Nanobody design against an SMI1/KNR4 family protein

This site on an SMI1/KNR4 family protein from Kineosporia mixes two kinds of chemistry. A helical stretch places greasy side chains among glutamates, with aromatic residues and loop backbone nearby. A binder has to cover the nonpolar surface without leaving polar groups buried and unpaired.

Target sequence: MPDQQPLTVEEWQAFLTEFSRRVLTSPEQTVDRFDPTTELGFVTVPRFSPEVLEKSWLGSDPCSESDIAAAEARLGRALPSRFRNFYLVSNGWTDAGRYGEDVWPIEKIDWLRNADPELVEVWLEVYDEDEATILKTSLLIGYADGGAGDYWLLKPPSTDTDSEWTAYQWGPGSAGDPEPYENFAVLMSEYFDEVVVEG

Starting nanobody: QVQLVETGGGLVQAGGSLRLSCATSGFTFNILIGGWYRQAPGKERELVASIHSDGRIKYADSVKGRFTISRDNAKNTISLEMNSLKPDDTAVYYCNILEFGLLSKRNWGQGTQVTVSS

Modelled complex:
Amino acid sequence: MPDQQPLTVEEWQAFLTEFSRRVLTSPEQTVDRFDPTTELGFVTVPRFSPEVLEKSWLGSDPCSESDIAAAEARLGRALPSRFRNFYLVSNGWTDAGRYGEDVWPIEKIDWLRNADPELVEVWLEVYDEDEATILKTSLLIGYADGGAGDYWLLKPPSTDTDSEWTAYQWGPGSAGDPEPYENFAVLMSEYFDEVVVEG
Amino acid sequence: QVQLVETGGGLVQAGGSLRLSCATSGFTFNILIGGWYRQAPGKERELVASIHSDGRIKYADSVKGRFTISRDNAKNTISLEMNSLKPDDTAVYYCNILEFGLLSKRNWGQGTQVTVSS
């Protein structure tokens, strides 16, 4: 079985190949998509595009080292190894989480305070300092499309170390604080582990 | 089209009570956080009370124990019961909601005046 905490480009390639196989062969092959032009406000469509099914790949083309360097310059910070090595295999990922979260292309990721400033502003006004620190300092890397409210966050350590960043899954519309995971690879493994391959 | 309509403001004697109500409409998604803010002349707008969709409530220290925020999802209203009013509570009170969606969006009412006489 592929390593559930991939670090290297090779480990990520193996993990994501198996991830794609599990998800693409899962029982759920349709989704409801918001569509204000219909009487019901949604339409049921195939979950996967023909291109995804043909390629057996939930991701896209890899980033180059220069793509990563440009993103790090824009963000003002070097990305942790497990996370950056993911992008060397795939520039984003579709259906990364159990609630339909995508991992965004590297060009789209941004600090939560920049990406959703009004959410951060209100949260800082009404919640405790510990939660405020997570929201103020975390990178938004993914989101469940269609308003499900599940954000994927990476919080850099408070000290400048080579350690991985703590990952969070957070539904602002549901009870509870952001749920922590040791790093990005562990967060990715949650849905991977749930999608059991039938024998 | 999002609309917020505040009602219930007015003039009241110190020690008295008022109930503010915010009728909300035109949202695509459920309200994530509803709240009441106030702004007295010459001061910055400040949070008075908030209520989250998960039931969590926060009050400003200056109103805790005297004010109660509530929401009625069936009527799409957010209310503020204000008891033991003091002259320092005099301000324009604004309803504010954070609508959850693809990009979260704050919406403000036009405000209702509360004046507490000594």

Nothing here was measured: the structures and the outcomes all come from a structure prediction model. Numbering runs sequentially along each chain, without an antibody scheme. Mutations are always in the binder, and the residues they contact belong to the target. Each variant is made from and compared with the incumbent, the best design so far.

1. Problem: In CDR2, S53 hydrogen-bonds to the backbone of target G173. In CDR3, S104 hydrogen-bonds to D116 and lies against L119. What does S53N+S104N do? Solution: Computed binding goes down sharply, and the model cannot place the binder reliably. Asparagine may fail to reproduce a short serine hydrogen bond, though either mutation could be responsible.

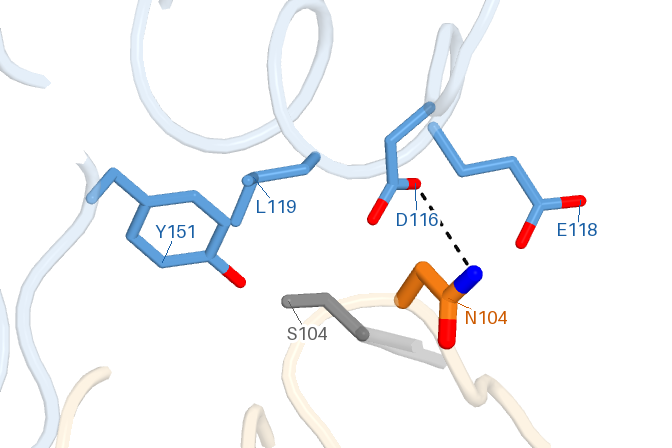
S104N near target D116, E118 and L119, with the old side chain gray, the new one orange and the target blue. Here and below, any dashes link polar atoms that lie close in one sampled model; the discussion ignores those that don't recur across predictions.

2. Problem: Binder D54 rests on target A175, and F100 on A148 and P172. How does D54N+F100H fare? Solution: It is predicted to bind more tightly and becomes the incumbent. N54 adds a hydrogen bond to the S174 backbone, while H100 sits against Y151 and P172. Binder H52 stops leaning on Y127, and G101 loses its backbone bond to Y143. Trading a negative charge for a hydrogen-bond donor plausibly suits this acidic target, but the two effects are not separated.

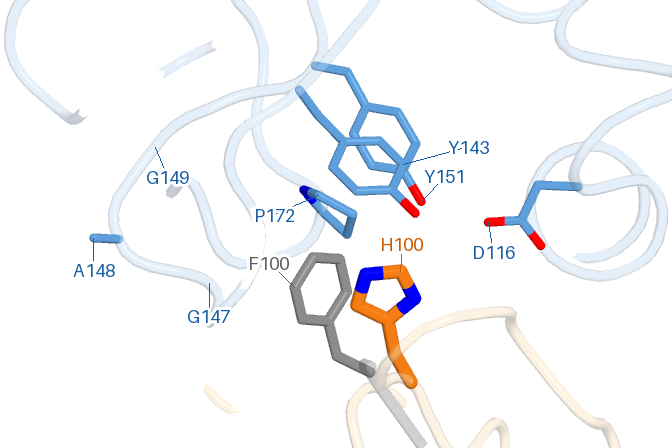
F100H beside target Y143, A148, Y151 and P172.

3. Problem: Binder H52 contacts target W123 and G173 and hydrogen-bonds to the P172 backbone, while E99 has no lasting partner. What follows from H52D+E99Q? Solution: The variant ranks worse. D52 touches and hydrogen-bonds to Y127 instead, Q99 stays unengaged, and binder L32 loses W123. The exchange of partners may be a poor one in this setting.

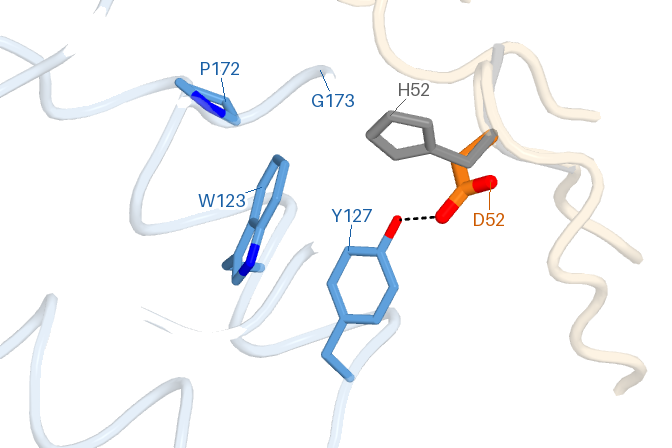
H52D among target W123, Y127, P172 and G173.

4. Problem: Binder L103 grazes target A115 and D116. R106 forms salt bridges with E121 and E125, lies along E118 and V122, and bonds to E118 through its backbone. What about L103V+R106Y? Solution: The calculation strongly disfavors it and finds no dependable arrangement. Tyrosine cannot balance the glutamates' charge, which is the likeliest cause, although valine may contribute.

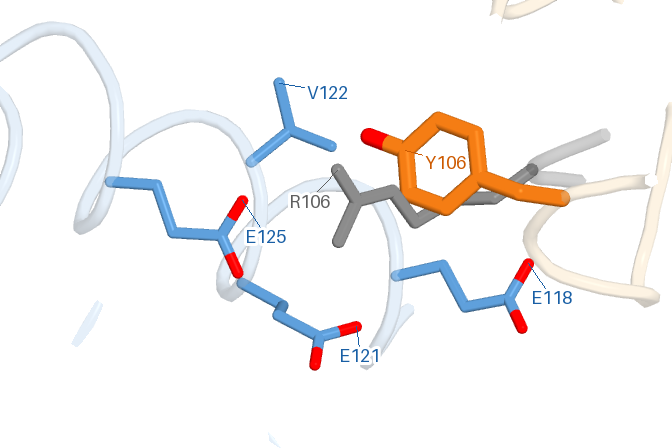
R106Y laid onto the incumbent's pose, near target E118, E121, V122 and E125.

5. Problem: Binder R56 lies on target Y127 and pairs with E131, L98 covers E118, L119 and V122, and H100 meets Y151 and P172. How does R56F+L98V+H100N compare? Solution: It ranks far worse, with no trustworthy complex. Losing a salt bridge, shortening a hydrophobic side chain and removing a ring could each matter.

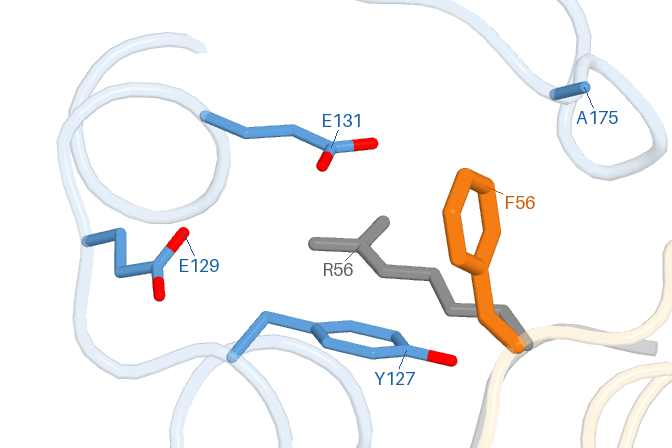
R56F laid onto the incumbent's pose, near target Y127 and E131.

6. Problem: With R56 again on target Y127 and E131, and L98 on E118, L119 and V122, what does R56Y+L98Y do? Solution: It is predicted to diminish binding greatly, and the binder's placement is uncertain. The E131 charge pair is again impossible, and tyrosine may fit poorly where leucine meets the helix.

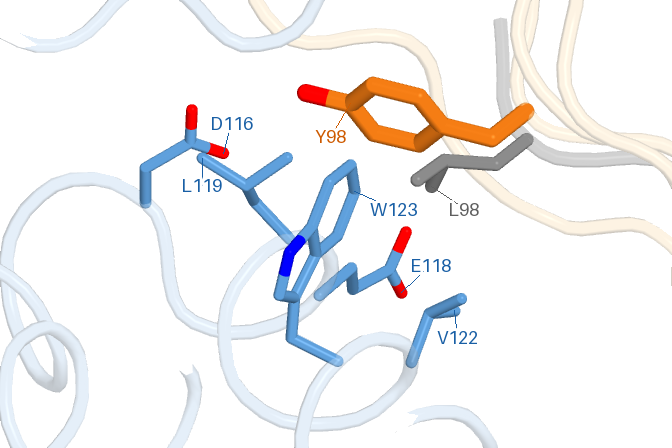
L98Y laid onto the incumbent's pose, near target E118, L119, V122 and W123.

7. Problem: Binder G34 and E99 make no steady target contact, and L103 only brushes A115 and D116. What comes of G34S+E99Q+L103P? Solution: Computed binding goes up greatly, making this the incumbent. The mutated residues gain no contacts themselves. However, binder H100 now touches Y143 and hydrogen-bonds to Y151, and L102 reaches target W104, while S104 leaves L119. Proline may set the shape of CDR3, serine may support it, and glutamine removes a negative charge. None can be credited alone.

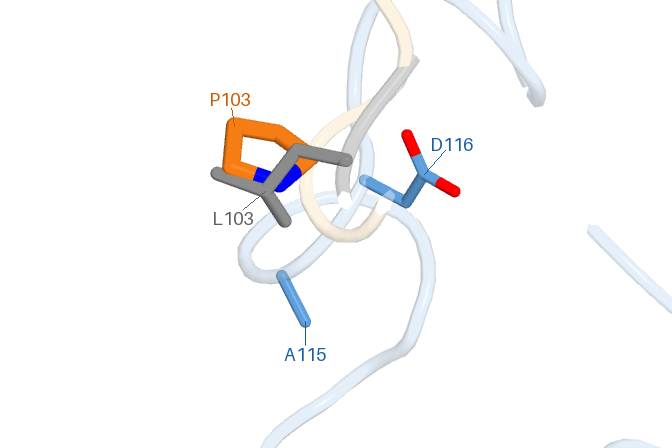
L103P beside target A115 and D116.

8. Problem: Binder T28 has no regular partner, and H52 still meets target W123, G173 and the P172 backbone. What is the effect of T28I+H52D? Solution: The ranking is essentially unchanged, so the incumbent stays. I28 is unengaged, D52 again bonds to Y127, and binder K58 gains a bond to the V126 backbone. These bonds may offset the lost histidine contacts here.

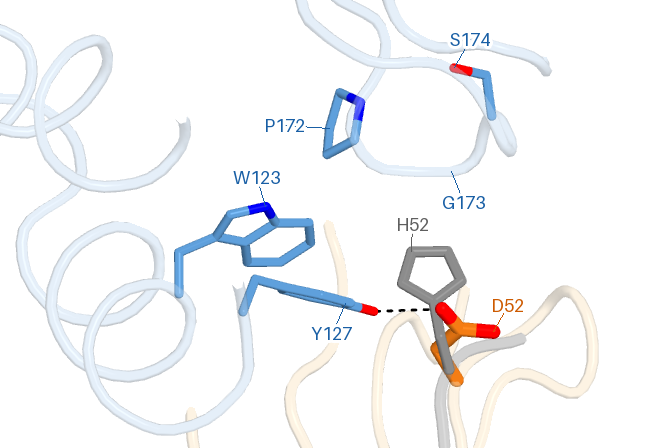
H52D near target W123, Y127, P172 and G173.

9. Problem: Binder N54 bonds to the target S174 backbone and touches A175, while L102 nestles against W104, D116 and L140. How does N54R+L102E do? Solution: Predicted binding holds about level, and neither mutation is kept. R54 lies on S174 and A175. E102 touches Y143 and bonds to the G147 backbone, while binder H100 loses Y143. New polar contacts may compensate for lost packing.

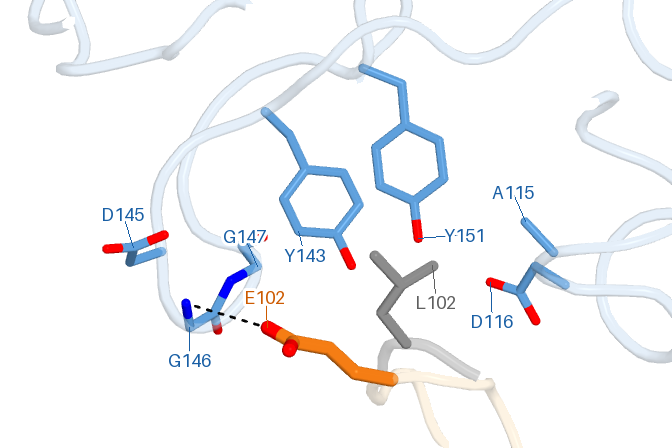
L102E near target D116, Y143, G147 and Y151.

10. Problem: Binder S50 sits against target V126, and P103 skims A115 and D116. What happens with S50T+P103V? Solution: The calculation disfavors it. Both residues keep their partners, but binder I33 loses V122. The H100 contact with Y143 and the L102 contact with target W104, which arrived alongside proline, also disappear. That fits a loop-shaping role for P103, though T50 may share the blame.

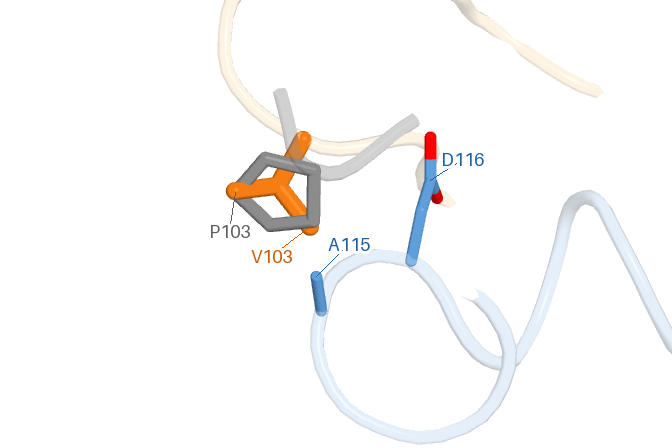
P103V beside target A115 and D116.

11. Problem: Binder S50 touches target V126, and R56 engages Y127 and E131. Where does S50R+R56G land? Solution: It is predicted to bind more weakly. R50 touches V126 without forming a salt bridge, G56 has no steady contact, and binder I33 loses Y127. An arginine at 50 apparently cannot stand in for the one at 56.

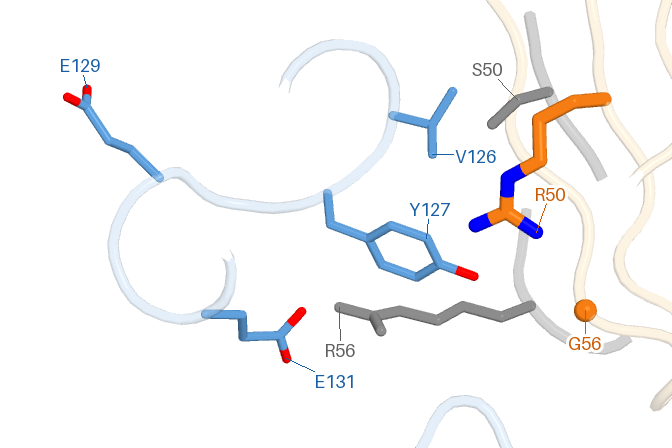
S50R+R56G near target V126, Y127 and E131.

12. Problem: Binder H52 and N54 hydrogen-bond to the backbone of target P172 and S174, respectively. What does H52I+N54D bring? Solution: Computed binding goes down. I52 rests on Y127 and D54 hardly reaches S174 or A175, although binder R56 gains a salt bridge to D177. Neither new side chain normally donates a hydrogen bond, which probably loosens the hold on this loop.

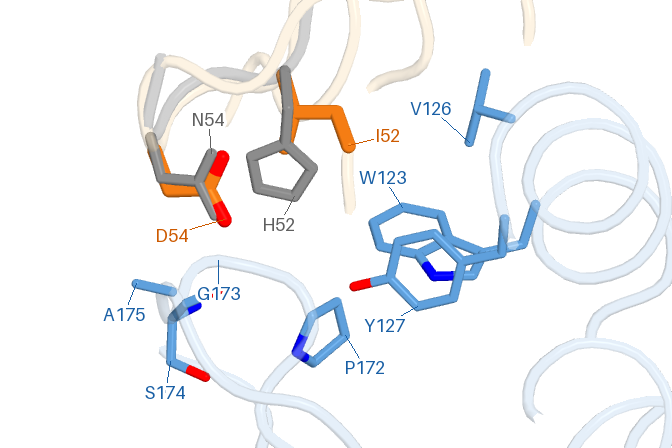
H52I+N54D near target Y127, P172, S174 and A175.

13. Problem: Binder L98 covers target E118, L119 and V122, and S104 bonds to D116 through both side chain and backbone. How does L98Y+S104V fare? Solution: It ranks much worse, without a credible binding mode. Both variants containing Y98 behave this way, casting suspicion on the tyrosine, though valine also gives up the serine hydroxyl.

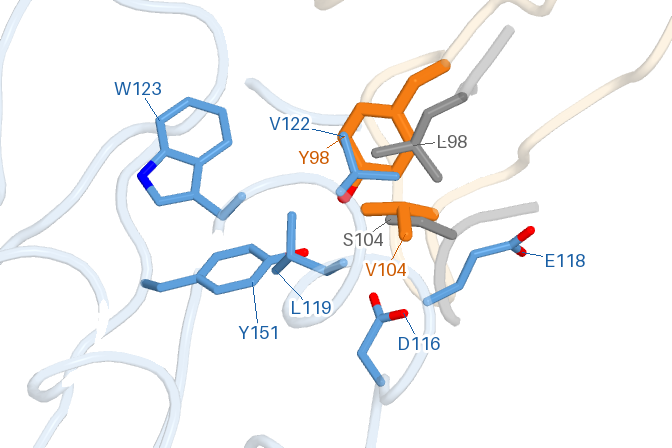
L98Y+S104V near target D116, E118, L119 and V122.

14. Problem: Binder S50 meets target V126, N54 meets S174 and A175, and L102 meets W104, D116 and L140. What about S50L+N54T+L102I? Solution: The set is predicted to diminish binding substantially. L50 stays on V126, T54 lacks the S174 hydrogen bond, and I102 lies against W104, Y143 and Y151. Binder L47 loses V126 and R56 loses E131. Extra bulk at 50 may displace its neighbors, but that is not isolated.

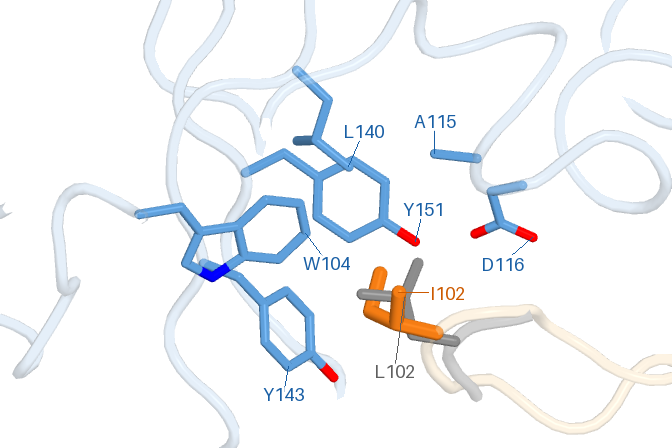
L102I near target W104, L140, Y143 and Y151.

15. Problem: Binder N30 has no steady partner, I33 touches target V122, W123 and Y127, and H52 contacts W123, P172 and G173. What does N30G+I33V+H52D do? Solution: Computed binding scarcely moves, and the incumbent remains. G30 is unengaged, V33 loses Y127, and D52 bonds to that tyrosine. Binder H100 trades Y151 for backbone bonds to G147 and A148, and N54 gains one to G173. The gains and losses seem to cancel.

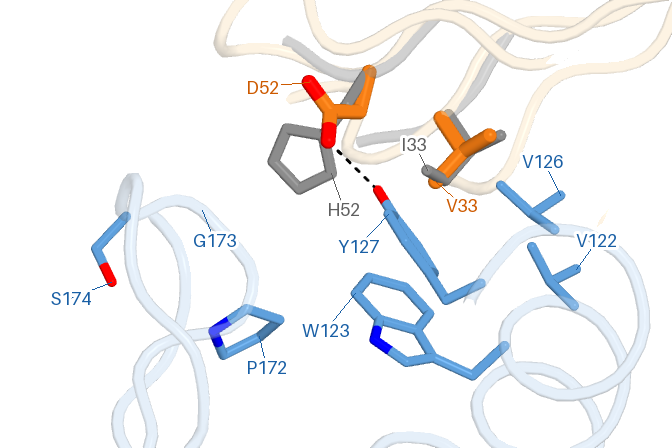
I33V+H52D near target V122, W123, Y127 and P172.

16. Problem: Binder I33 touches target V122, W123 and Y127, K58 lies on V126, and S104 bonds to D116. How does I33V+K58F+S104I compare? Solution: It ranks about the same and is not adopted. The binder shifts, leaving V33 in faint contact and F58 on E125, and binder Y37 loses its E125 hydrogen bond. I104 keeps the backbone bond to D116 and packs against D116, E118 and L119, perhaps making up for the missing hydroxyl.

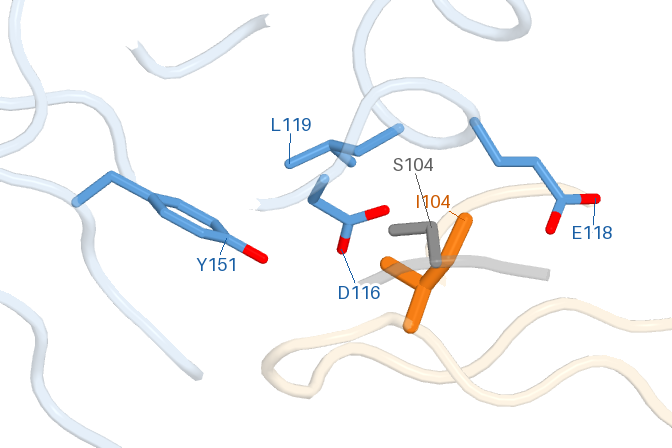
S104I near target D116, E118 and L119.

17. Problem: Binder K58 touches target V126, L98 covers E118, L119 and V122, and H100 contacts Y143, Y151 and P172. What follows from K58Y+L98F+H100S? Solution: The variant is disfavored by the calculation. Y58 and F98 keep the same partners, but S100 only bonds to the A148 backbone, and binder I33 loses V122 and Y127. Serine probably leaves the histidine's space unfilled, and phenylalanine may push its neighbors off the helix.

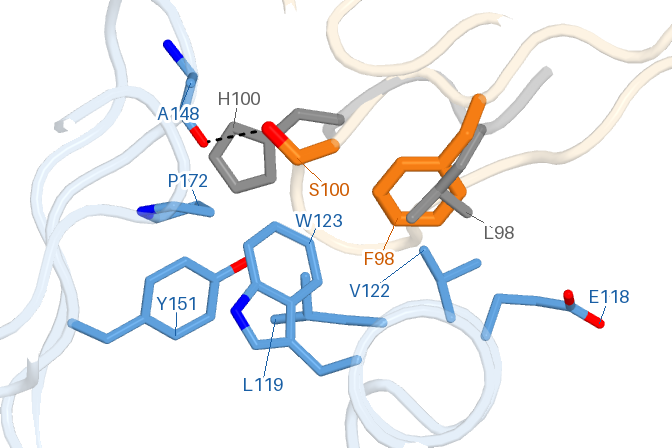
L98F+H100S near target L119, V122, A148, Y151 and P172.

The best design overall is variant 7, carrying G34S+D54N+E99Q+F100H+L103P. It ranks far better than the start, and its interface is predicted with confidence.

Final sequence: QVQLVETGGGLVQAGGSLRLSCATSGFTFNILISGWYRQAPGKERELVASIHSNGRIKYADSVKGRFTISRDNAKNTISLEMNSLKPDDTAVYYCNILQHGLPSKRNWGQGTQVTVSS

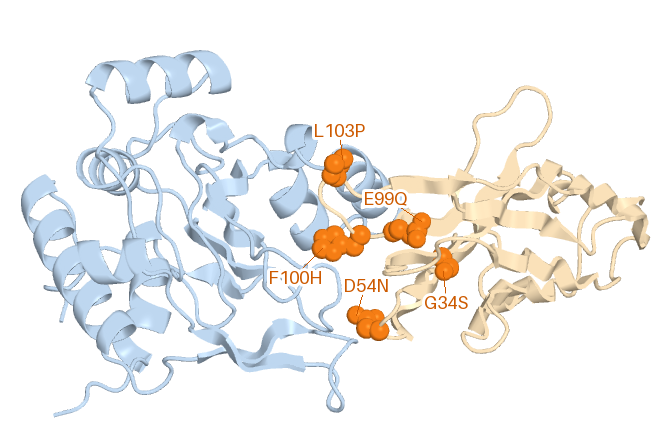
The final complex, with the target pale blue, the binder pale orange and the side chains that differ from the start as orange spheres.

What does this target want? The predictions favor aliphatic cover for its helix, with binder L98 on L119 and V122, and L32 and I33 around W123. They favor a small residue at binder position 50 beside V126, and arginines at 106 and 56 to pair with target E121, E125 and E131. Binder Y37 adds a hydrogen bond to E125.

Toward the target's loops, the favored design offers hydrogen-bond donors: H52 and N54 to the backbone of P172 and S174, and S104 to D116. In CDR3, H100 provides a polar ring against target Y143, Y151 and P172, and P103 may help position it and L102. Binder positions 52, 102 and 104 accept some alternatives without predicted gain.

The calculations argue against replacing either arginine, enlarging S50, changing L98 (especially to tyrosine) or swapping H100 for a small polar residue. Every variant combines mutations, so these preferences for individual positions remain inferences.